A nanobody against a bacterial YbjN domain

An acidic surface with nonpolar patches poses a double problem for a binder. Carboxylates give up their water reluctantly and need polar partners in return, while the patches between them call for side chains of matching shape. The site on this bacterial YbjN domain-containing protein was such a surface, built from helices, a short stretch of strand and loops bearing aspartates. The binder was a nanobody of 113 residues. Both chains are numbered sequentially here, without an antibody numbering scheme. The structures, and every effect on binding, came from a model's assessment of predicted interfaces, and none was measured.

Target sequence: MNNLLWDLVAVTTTSWAADADSGVVWAGEFDGRRGVRLVQDCRDATTVWFETGDITLRFDAHLFGRTDDVDLQRRFLKFNHKSWPVAVSFDRREDVYLTGRIPAAAVDADMLGVIVGAIHDGVERLFPHCLAAARRGRETSR

Starting nanobody: QVQLQESGGGLVQPGGSLRLSCAASGTSSIISLMGWYRQAPGKERELVASIWKDYYPGYAESVEGRFTISRDNVKNTLYLQMNSLKPEDTAMYYCRDIARGSWGQGTQVTVSS

Structure prediction before any mutation:
């Protein structure tokens, strides 16, 4: 547990949620993680979760459910080739996430903003393709 | 109620440049989550560029490397610098306060020889 990093994350995300013009509609904690919920265009919103460690800050956001669409998976790999600080990955259930980690020592309030902005951008760029792939799957199985 | 007014559209030759502006009024604070959208005739409106606060501007694949979103927080104005314009960029361009769902009236960009 890195208490200084946790306090920075908590104060920063709280200040965003208190700002009515930020587009952040919620900040809080659950199960040892700090969350912030930012509105999106392509879907209602995205919740970004931060987990503070001794060496790294970890962050993730759920992008979509499991997909077997090969073209979509190739798009994820192409996104990852140039993306920072996030990449597309699967969790154990094979749900699709935008995830990353950076050194704890590199984190300040501006870096937290960069992380949230990068996740927002990744969701806007990728989520419509996830929906299109899901529609293709339903059409072929019907 | 936030009001958004776009300007800077026009007719330009392929390879040319334009800078769009979006002035925000009806709020004393900076609108943090803003985007530029475009709609060509017969097509759906699409997100072209977005920015949250001053962090991590994002772009559609079709414009990445050619367009730059920026903002002037003193003037409460959002910009879209459009370089290396192509006929495919011809559309009505709108700015949006994404958090509130507010739209501007739009400004026409036409790229043709």
């Amino acid at each position: 547990m890195n208490n200084l990093l946790w306090d920075l994350v908590a104060v920063t995300t709280t200040s965003w949620a208190a700002d009515a013009d930020s587009g952040v509609v919620w900040a809080g904690e659950f199960d040892g993680r700090r969350g912030v919920r930012l509105v999106q265009d392509c879907r209602d919103a995205t919740t970004v979760w931060f987990e503070t460690g001794d060496i790294t800050l970890r962050f993730d956001a759920h992008l979509f459910g499991r997909t077997d669409d090969v073209d979509l998976q190739r798009r994820f790999l192409k996104f990852n080739h140039k993306s920072w600080p996030v990449a597309v990955s699967f969790d154990r259930r094979e749900d699709v996430y935008l995830t990353g980690r950076i050194p704890a020592a590199a984190v300040d309030a501006d870096m937290l903003g960069v992380i949230v902005g990068a996740i927002h951008d990744g969701v806007e760029r990728l989520f419509p393709h996830c929906l299109a792939a899901a529609r293709r799957g339903r059409e072929t199985s019907r | 109620q936030v009001q958004l007014q776009e300007s800077g559209g026009g007719l330009v030759q392929p390879g040319g440049s334009l800078r769009l502006s979006c002035a925000a009024s009806g709020t004393s604070s900076i609108i943090s989550l803003m985007g530029w959208y475009r709609q060509a005739p017969g097509k759906e409106r699409e997100l072209v560029a977005s920015i949250w606060k001053d962090y991590y501007p994002g772009y559609a694949e079709s414009v990445e490397g050619r367009f730059t979103i920026s903002r002037d927080n003193v003037k409460n104005t959002l910009y879209l610098q459009m370089n290396s314009l192509k006929p495919e960029d011809t559309a009505m361009y709108y700015c949006r306060d994404i958090a509130r769902g507010s739209w501007g009236q739009g400004t026409q960009v036409t790229v043709s020889s």

In the starting model, the binder's CDR1 met the target loop carrying Asp21 and Ser22. From CDR2, Trp52 lay against the target's Trp16, Val24, Leu38, Gly113 and Val116, while Tyr55 and Tyr56 followed the helix running from Asp110 to Arg125. In CDR3, Arg96 and Arg100 formed salt bridges with the target's Asp41 and Asp21, respectively. Each trial altered the running best, initially this design, and was judged against it.

The first trial, T27E in CDR1, was predicted to be harmful. Thr27 had only grazed the target's Asp21, and the glutamate found no lasting partner. The binder's Ser28 gained a hydrogen bond to Asp21, but Ser29 and the Ser32 backbone lost theirs, and Leu33 left the target's Val39. A negative charge near an aspartate may have unsettled the loop.

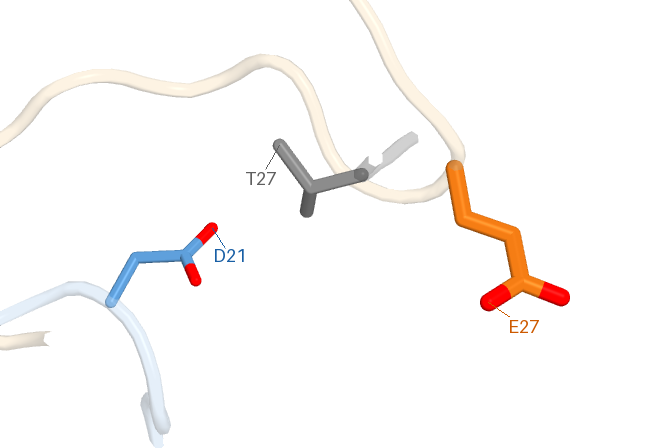
The T27E swap beside the target's Asp21, with the old side chain in gray, the new one in orange and target residues in blue. Each close-up shows one of several predicted models, with close polar atoms joined by dashes; only those that persist from model to model count as bonds in the text.

K53F, in CDR2, gave a predicted loss. The phenylalanine kept the lysine's contact with the target's Trp16 and also reached Ser22. Elsewhere, however, the binder's Leu33 parted from Val39 and His120, and Ile98 from Asp41. The ring seemed to fit locally at the expense of the other loops, and the swap also removed a positive charge near an acidic part of the target.

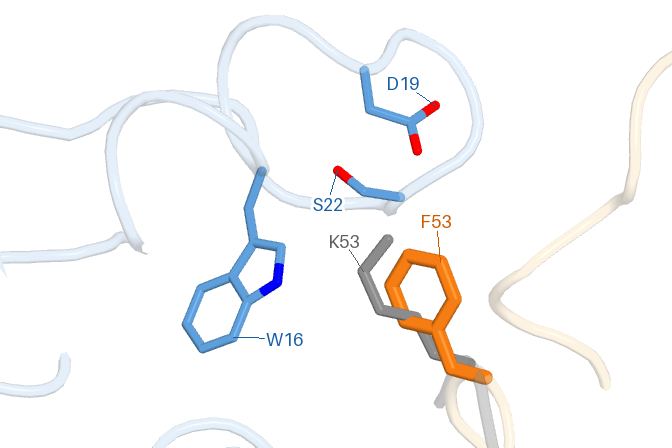
The K53F swap with the target's Trp16, Asp19 and Ser22.

S32G, in CDR1, was predicted to be harmless, though no improvement, and it was not kept. Ser32 had hydrogen bonded to the backbone of the target's Asp21 and rested against Ser22. Glycine only brushed those residues, and the binder's Ser29 lost its bond to Asp21. The contacts did not explain why this came at no evident cost.

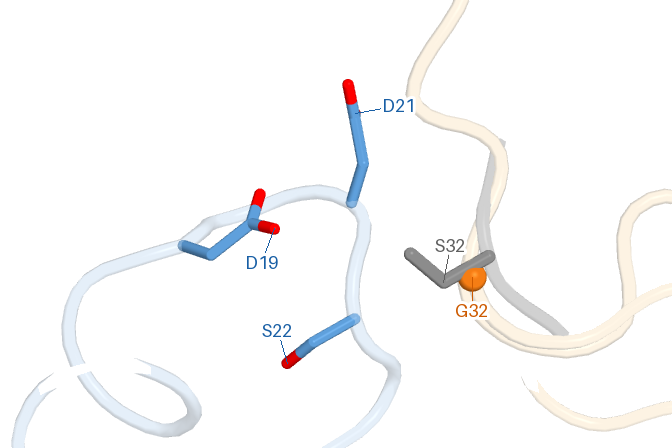
The S32G swap with the target's Asp19, Asp21 and Ser22.

A large predicted loss followed Y56W in CDR2. Tyr56 had lain across the target's Gly117, Ala118 and Asp121 and hydrogen bonded to the backbone of Trp84. With tryptophan, the model could not place the binder reliably. Glycine and alanine leave a flat patch on a helix that suits a ring, but the broader indole, lacking the hydroxyl, probably could not occupy it in the same way.

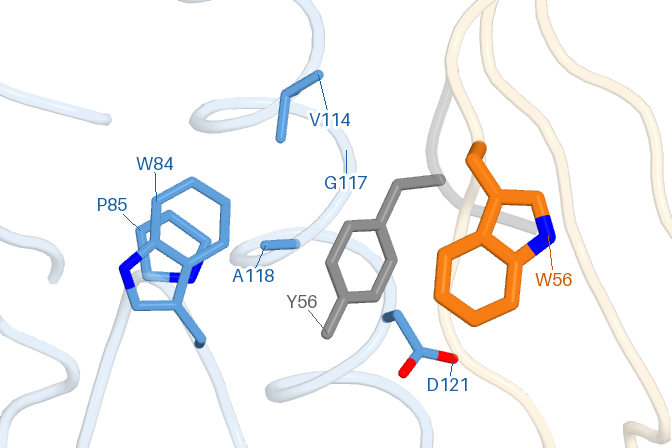
The Y56W swap with the target's Trp84, Pro85, Val114, Gly117, Ala118 and Asp121.

S32H was predicted to be harmful. Histidine preserved the bond between the binder's backbone and that of Asp21, and it touched both Asp21 and Ser22, but the serine's other hydrogen bond was gone. The binder's Leu33 also lost His120, and Ile98 lost Asp41. Since glycine had been tolerated here, added bulk was a likelier cause than the missing hydroxyl.

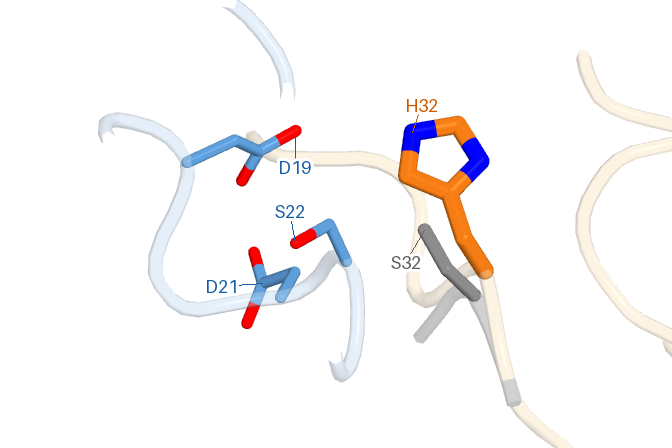
The S32H swap with the target's Asp19, Asp21 and Ser22.

The CDR1 swap I31L left predicted binding about unchanged and was not adopted. Ile31 had made only a glancing contact with the target's Asp21, leucine made no persistent one, and the binder's Ile98 slipped off Asp41. Neither hydrocarbon side chain had much to offer a carboxylate.

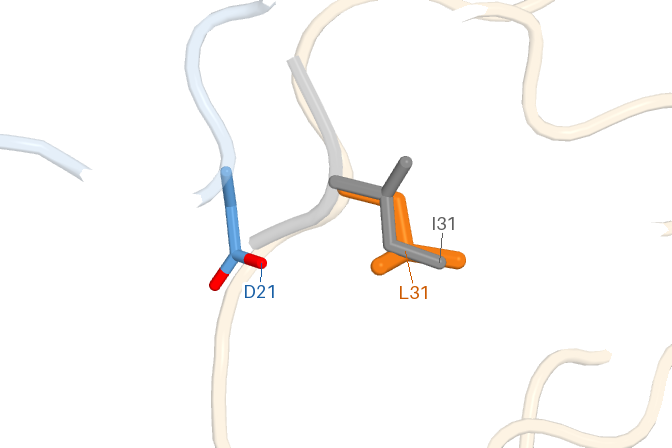
The I31L swap beside the target's Asp21.

The next trial combined S32N in CDR1, S50E in CDR2 and R100E in CDR3, and was predicted to be very harmful. No dependable binding arrangement emerged. Ser32 had bonded to the target's Asp21, Ser50 had sat at the edge of His120, and Arg100 had paired with Asp21. Reversing that arginine's charge and adding another carboxylate near an acidic surface plausibly caused repulsion, but the trial could not apportion blame among the swaps.

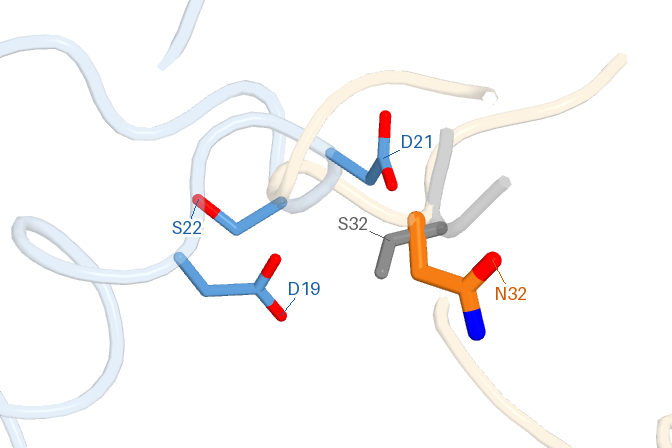
The S32N swap, with the variant laid onto the earlier design's pose, near the target's Asp19, Asp21 and Ser22.

L33Y, at the end of CDR1, brought a large predicted loss. Leu33 had nestled against the target's Val39 and His120, between strand and helix, whereas the tyrosine variant yielded no trustworthy complex. A long, rigid ring with a polar tip was probably too much for the space that leucine had filled.

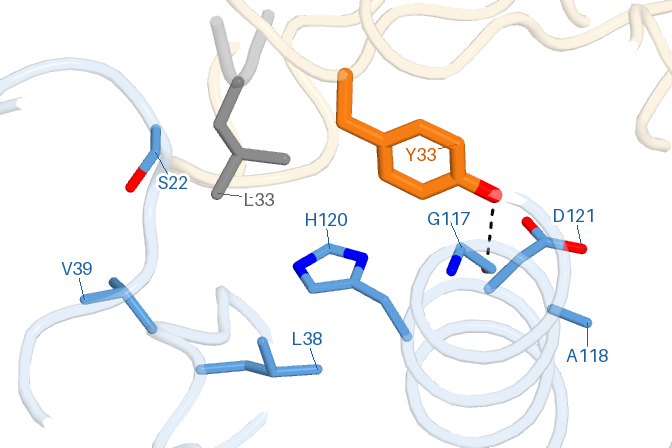
The L33Y swap with the target's Ser22, Leu38, Val39, Gly117, Ala118, His120 and Asp121.

S50G was also predicted to be very harmful. Ser50 had scarcely reached the target's His120, yet without its side chain the model found no convincing placement for the binder. So faint a contact did not explain the result. Glycine may have loosened the strand leading to the binder's Trp52, or removed a hydroxyl useful beside the target's helix.

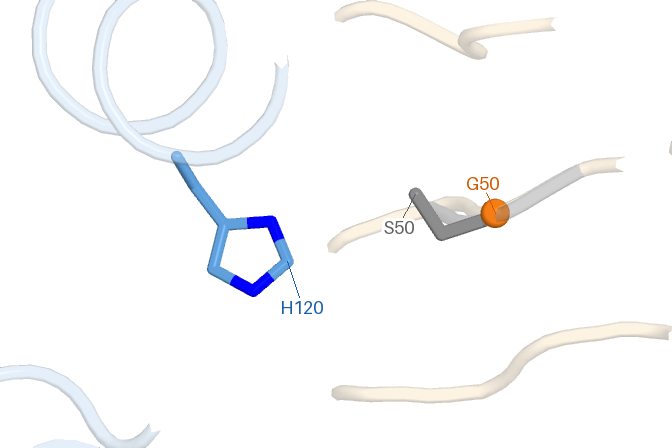
The S50G swap beside the target's His120.

With K53L, the predicted loss was large. Leucine retained little of the lysine's contact with the target's Trp16. The binder's Trp52 lost Val24, Leu33 lost Val39, and Ile98 lost Asp41. Both uncharged replacements had now fared worse than lysine, but the branched one did more damage, perhaps because it covered Trp16 less well than a long chain or a flat ring.

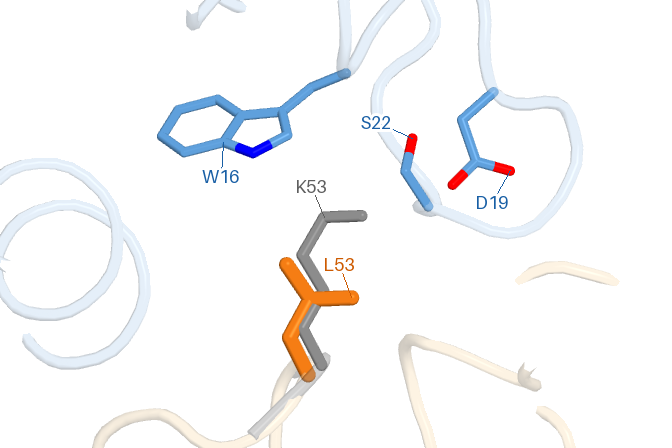
The K53L swap with the target's Trp16, Asp19 and Ser22.

S28T in CDR1, K53F in CDR2 and I98Y in CDR3 together gave a predicted gain, and all three entered the running best. Position 28 had no regular target partner before or after, and Phe53 again touched Trp16 and Ser22. Where Ile98 had reached only Asp41, tyrosine spread over the target's Gln40, Asp41, His120 and Glu124. The binder's Leu33 exchanged Val39 for Leu38, and Arg96 settled against Asp41. Tyrosine's wider reach was a plausible source of the gain, especially as K53F alone had been unfavorable, but this trial did not isolate it.

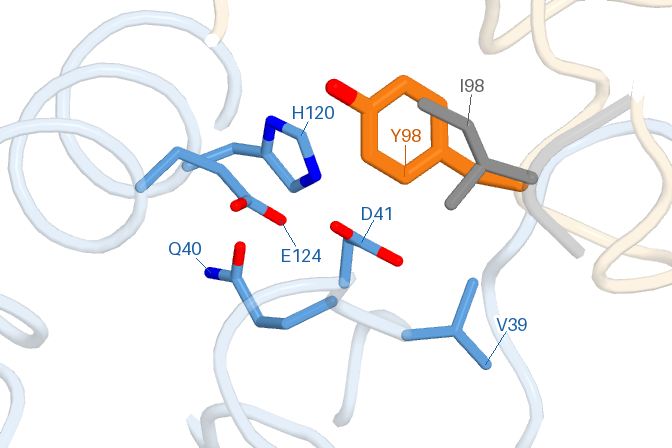
The I98Y swap with the target's Val39, Gln40, Asp41, His120 and Glu124.

S32G, tried on this new background, was predicted to be helpful and was carried forward. Glycine gave up the serine's backbone bond to Asp21 and its contact with Ser22. In return, the backbone of the binder's Ile30 bonded to Asp21, Phe53 moved from Trp16 to Asp21, and the framework residue Tyr37 traded contact with Asp41 for a hydrogen bond to Glu124. Tyr55 lost its bond to Asp110. Removing the side chain apparently let the binder resettle, which paid off only with the newer residues in place.

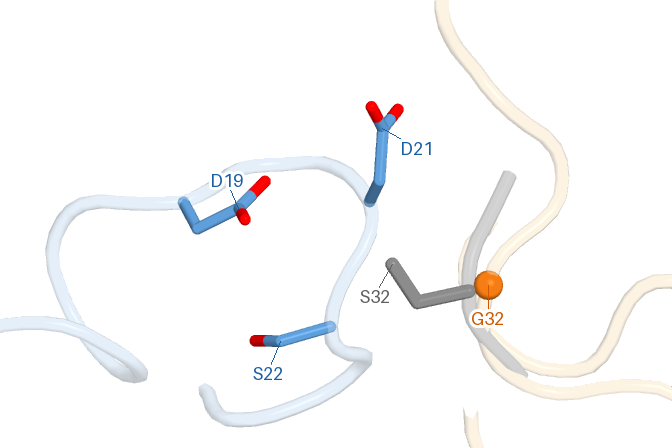
The S32G swap with the target's Asp19, Asp21 and Ser22.

I31S produced a predicted gain and joined the running best. Serine came to rest against the target's Asp21, which isoleucine had not held. The backbone bond to Asp21 passed from the binder's Ile30 to Gly32, and Tyr55 gained contact with Val114, although Glu61 lost a salt bridge to Lys82. A small polar residue probably suited this approach to a carboxylate better than isoleucine or leucine had.

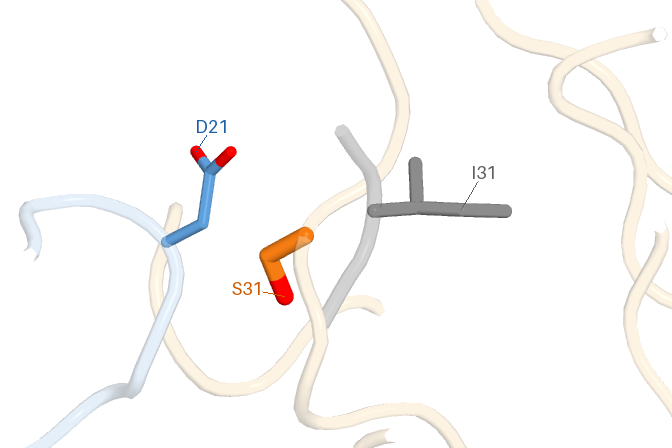
The I31S swap beside the target's Asp21.

The reversion Y98I was predicted to be harmful, so tyrosine stayed. Its ring had covered the target's Asp41, His120 and Glu124, whereas isoleucine merely skimmed Val39, Gln40, Asp41 and His120. The binder's Leu47 lost its hold on Arg125, and Ser50 lost a hydrogen bond to Asp121. New contacts from Tyr37 to Asp41 and from the Tyr59 backbone to Arg125 did not compensate. This single swap showed that tyrosine contributed in its own right, probably by spanning the gap between the target's loop and helix.

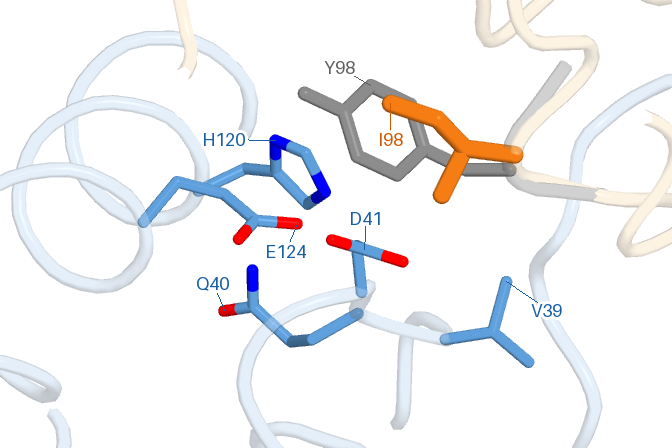
The Y98I swap with the target's Val39, Gln40, Asp41, His120 and Glu124.

S31T led to a predicted loss. Threonine replaced the serine's simple contact with a hydrogen bond to the target's Asp21, and the backbone bond to that residue shifted from the binder's Gly32 to Leu33. Phe53 also gained Asp19, and Tyr37 gained Asp41. These additions did not account for the outcome. The extra methyl group may have pushed the loop into a less favorable register, consistent with serine also outperforming the bulkier isoleucine.

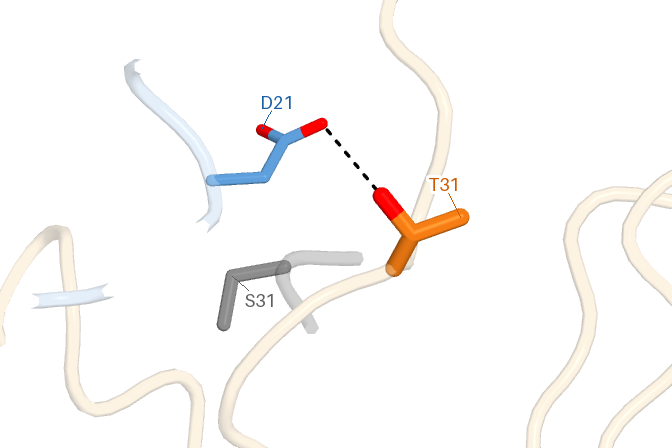
The S31T swap beside the target's Asp21.

P57T, in CDR2, was predicted to be helpful and was kept. Neither proline nor threonine engaged the target consistently. Nearby, the binder's Tyr55 left Val114 to lie against Trp16 and hydrogen bond with it, Trp52 lost contact with Gly117, and Glu61 recovered its salt bridge to Lys82. The effect was presumably indirect, since replacing proline frees a backbone angle and could have let the aromatic residues adjust.

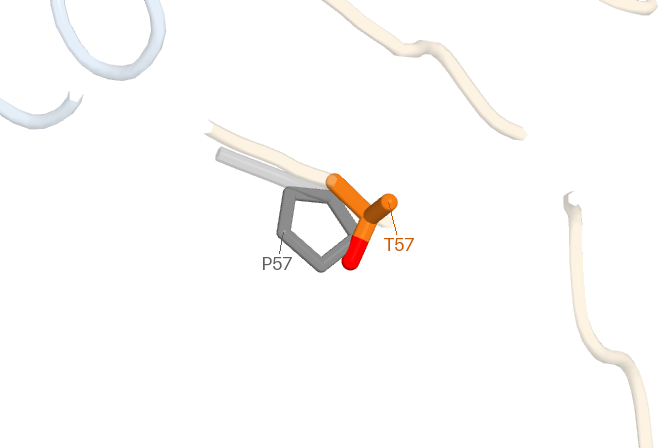
The P57T swap, with no target residue close enough to be drawn.

This design was the best overall. It carried S28T, I31S, S32G, K53F, P57T and I98Y, had a confidently modelled interface, and showed a large predicted gain over the start.

Final nanobody: QVQLQESGGGLVQPGGSLRLSCAASGTTSISGLMGWYRQAPGKERELVASIWFDYYTGYAESVEGRFTISRDNVKNTLYLQMNSLKPEDTAMYYCRDYARGSWGQGTQVTVSS

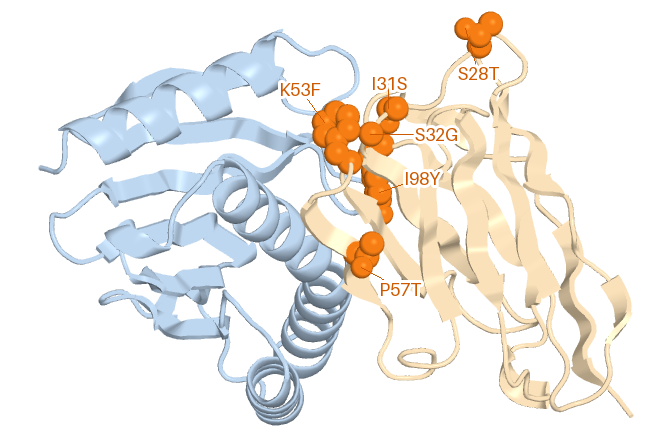
The final complex, with the target in pale blue, the binder in pale orange and the side chains that differ from the start as orange spheres.

Against this target, the predictions favored an aromatic core with polar partners around it. The binder's Trp52, never varied, covered the nonpolar patch around the target's Trp16, Val24 and Leu38, with Tyr55 alongside. Tyrosine was preferred to tryptophan at binder position 56, over Gly117 and Ala118, and to isoleucine at 98, across Asp41, His120 and Glu124. Leucine suited position 33, and serine at 50 ended up bonded to Asp121. Near the target's Asp21, the predictions favored small residues, serine at 31 and glycine at 32, while the binder's Arg100 and Arg96 supplied counter-charges to Asp21 and Asp41. Threonine was preferred to proline at 57, and phenylalanine at 53 succeeded only in company with other swaps. The predictions argued against new negative charge near the acidic loop, extra bulk at 31, 32, 33 or 56, glycine at 50 and leucine at 53.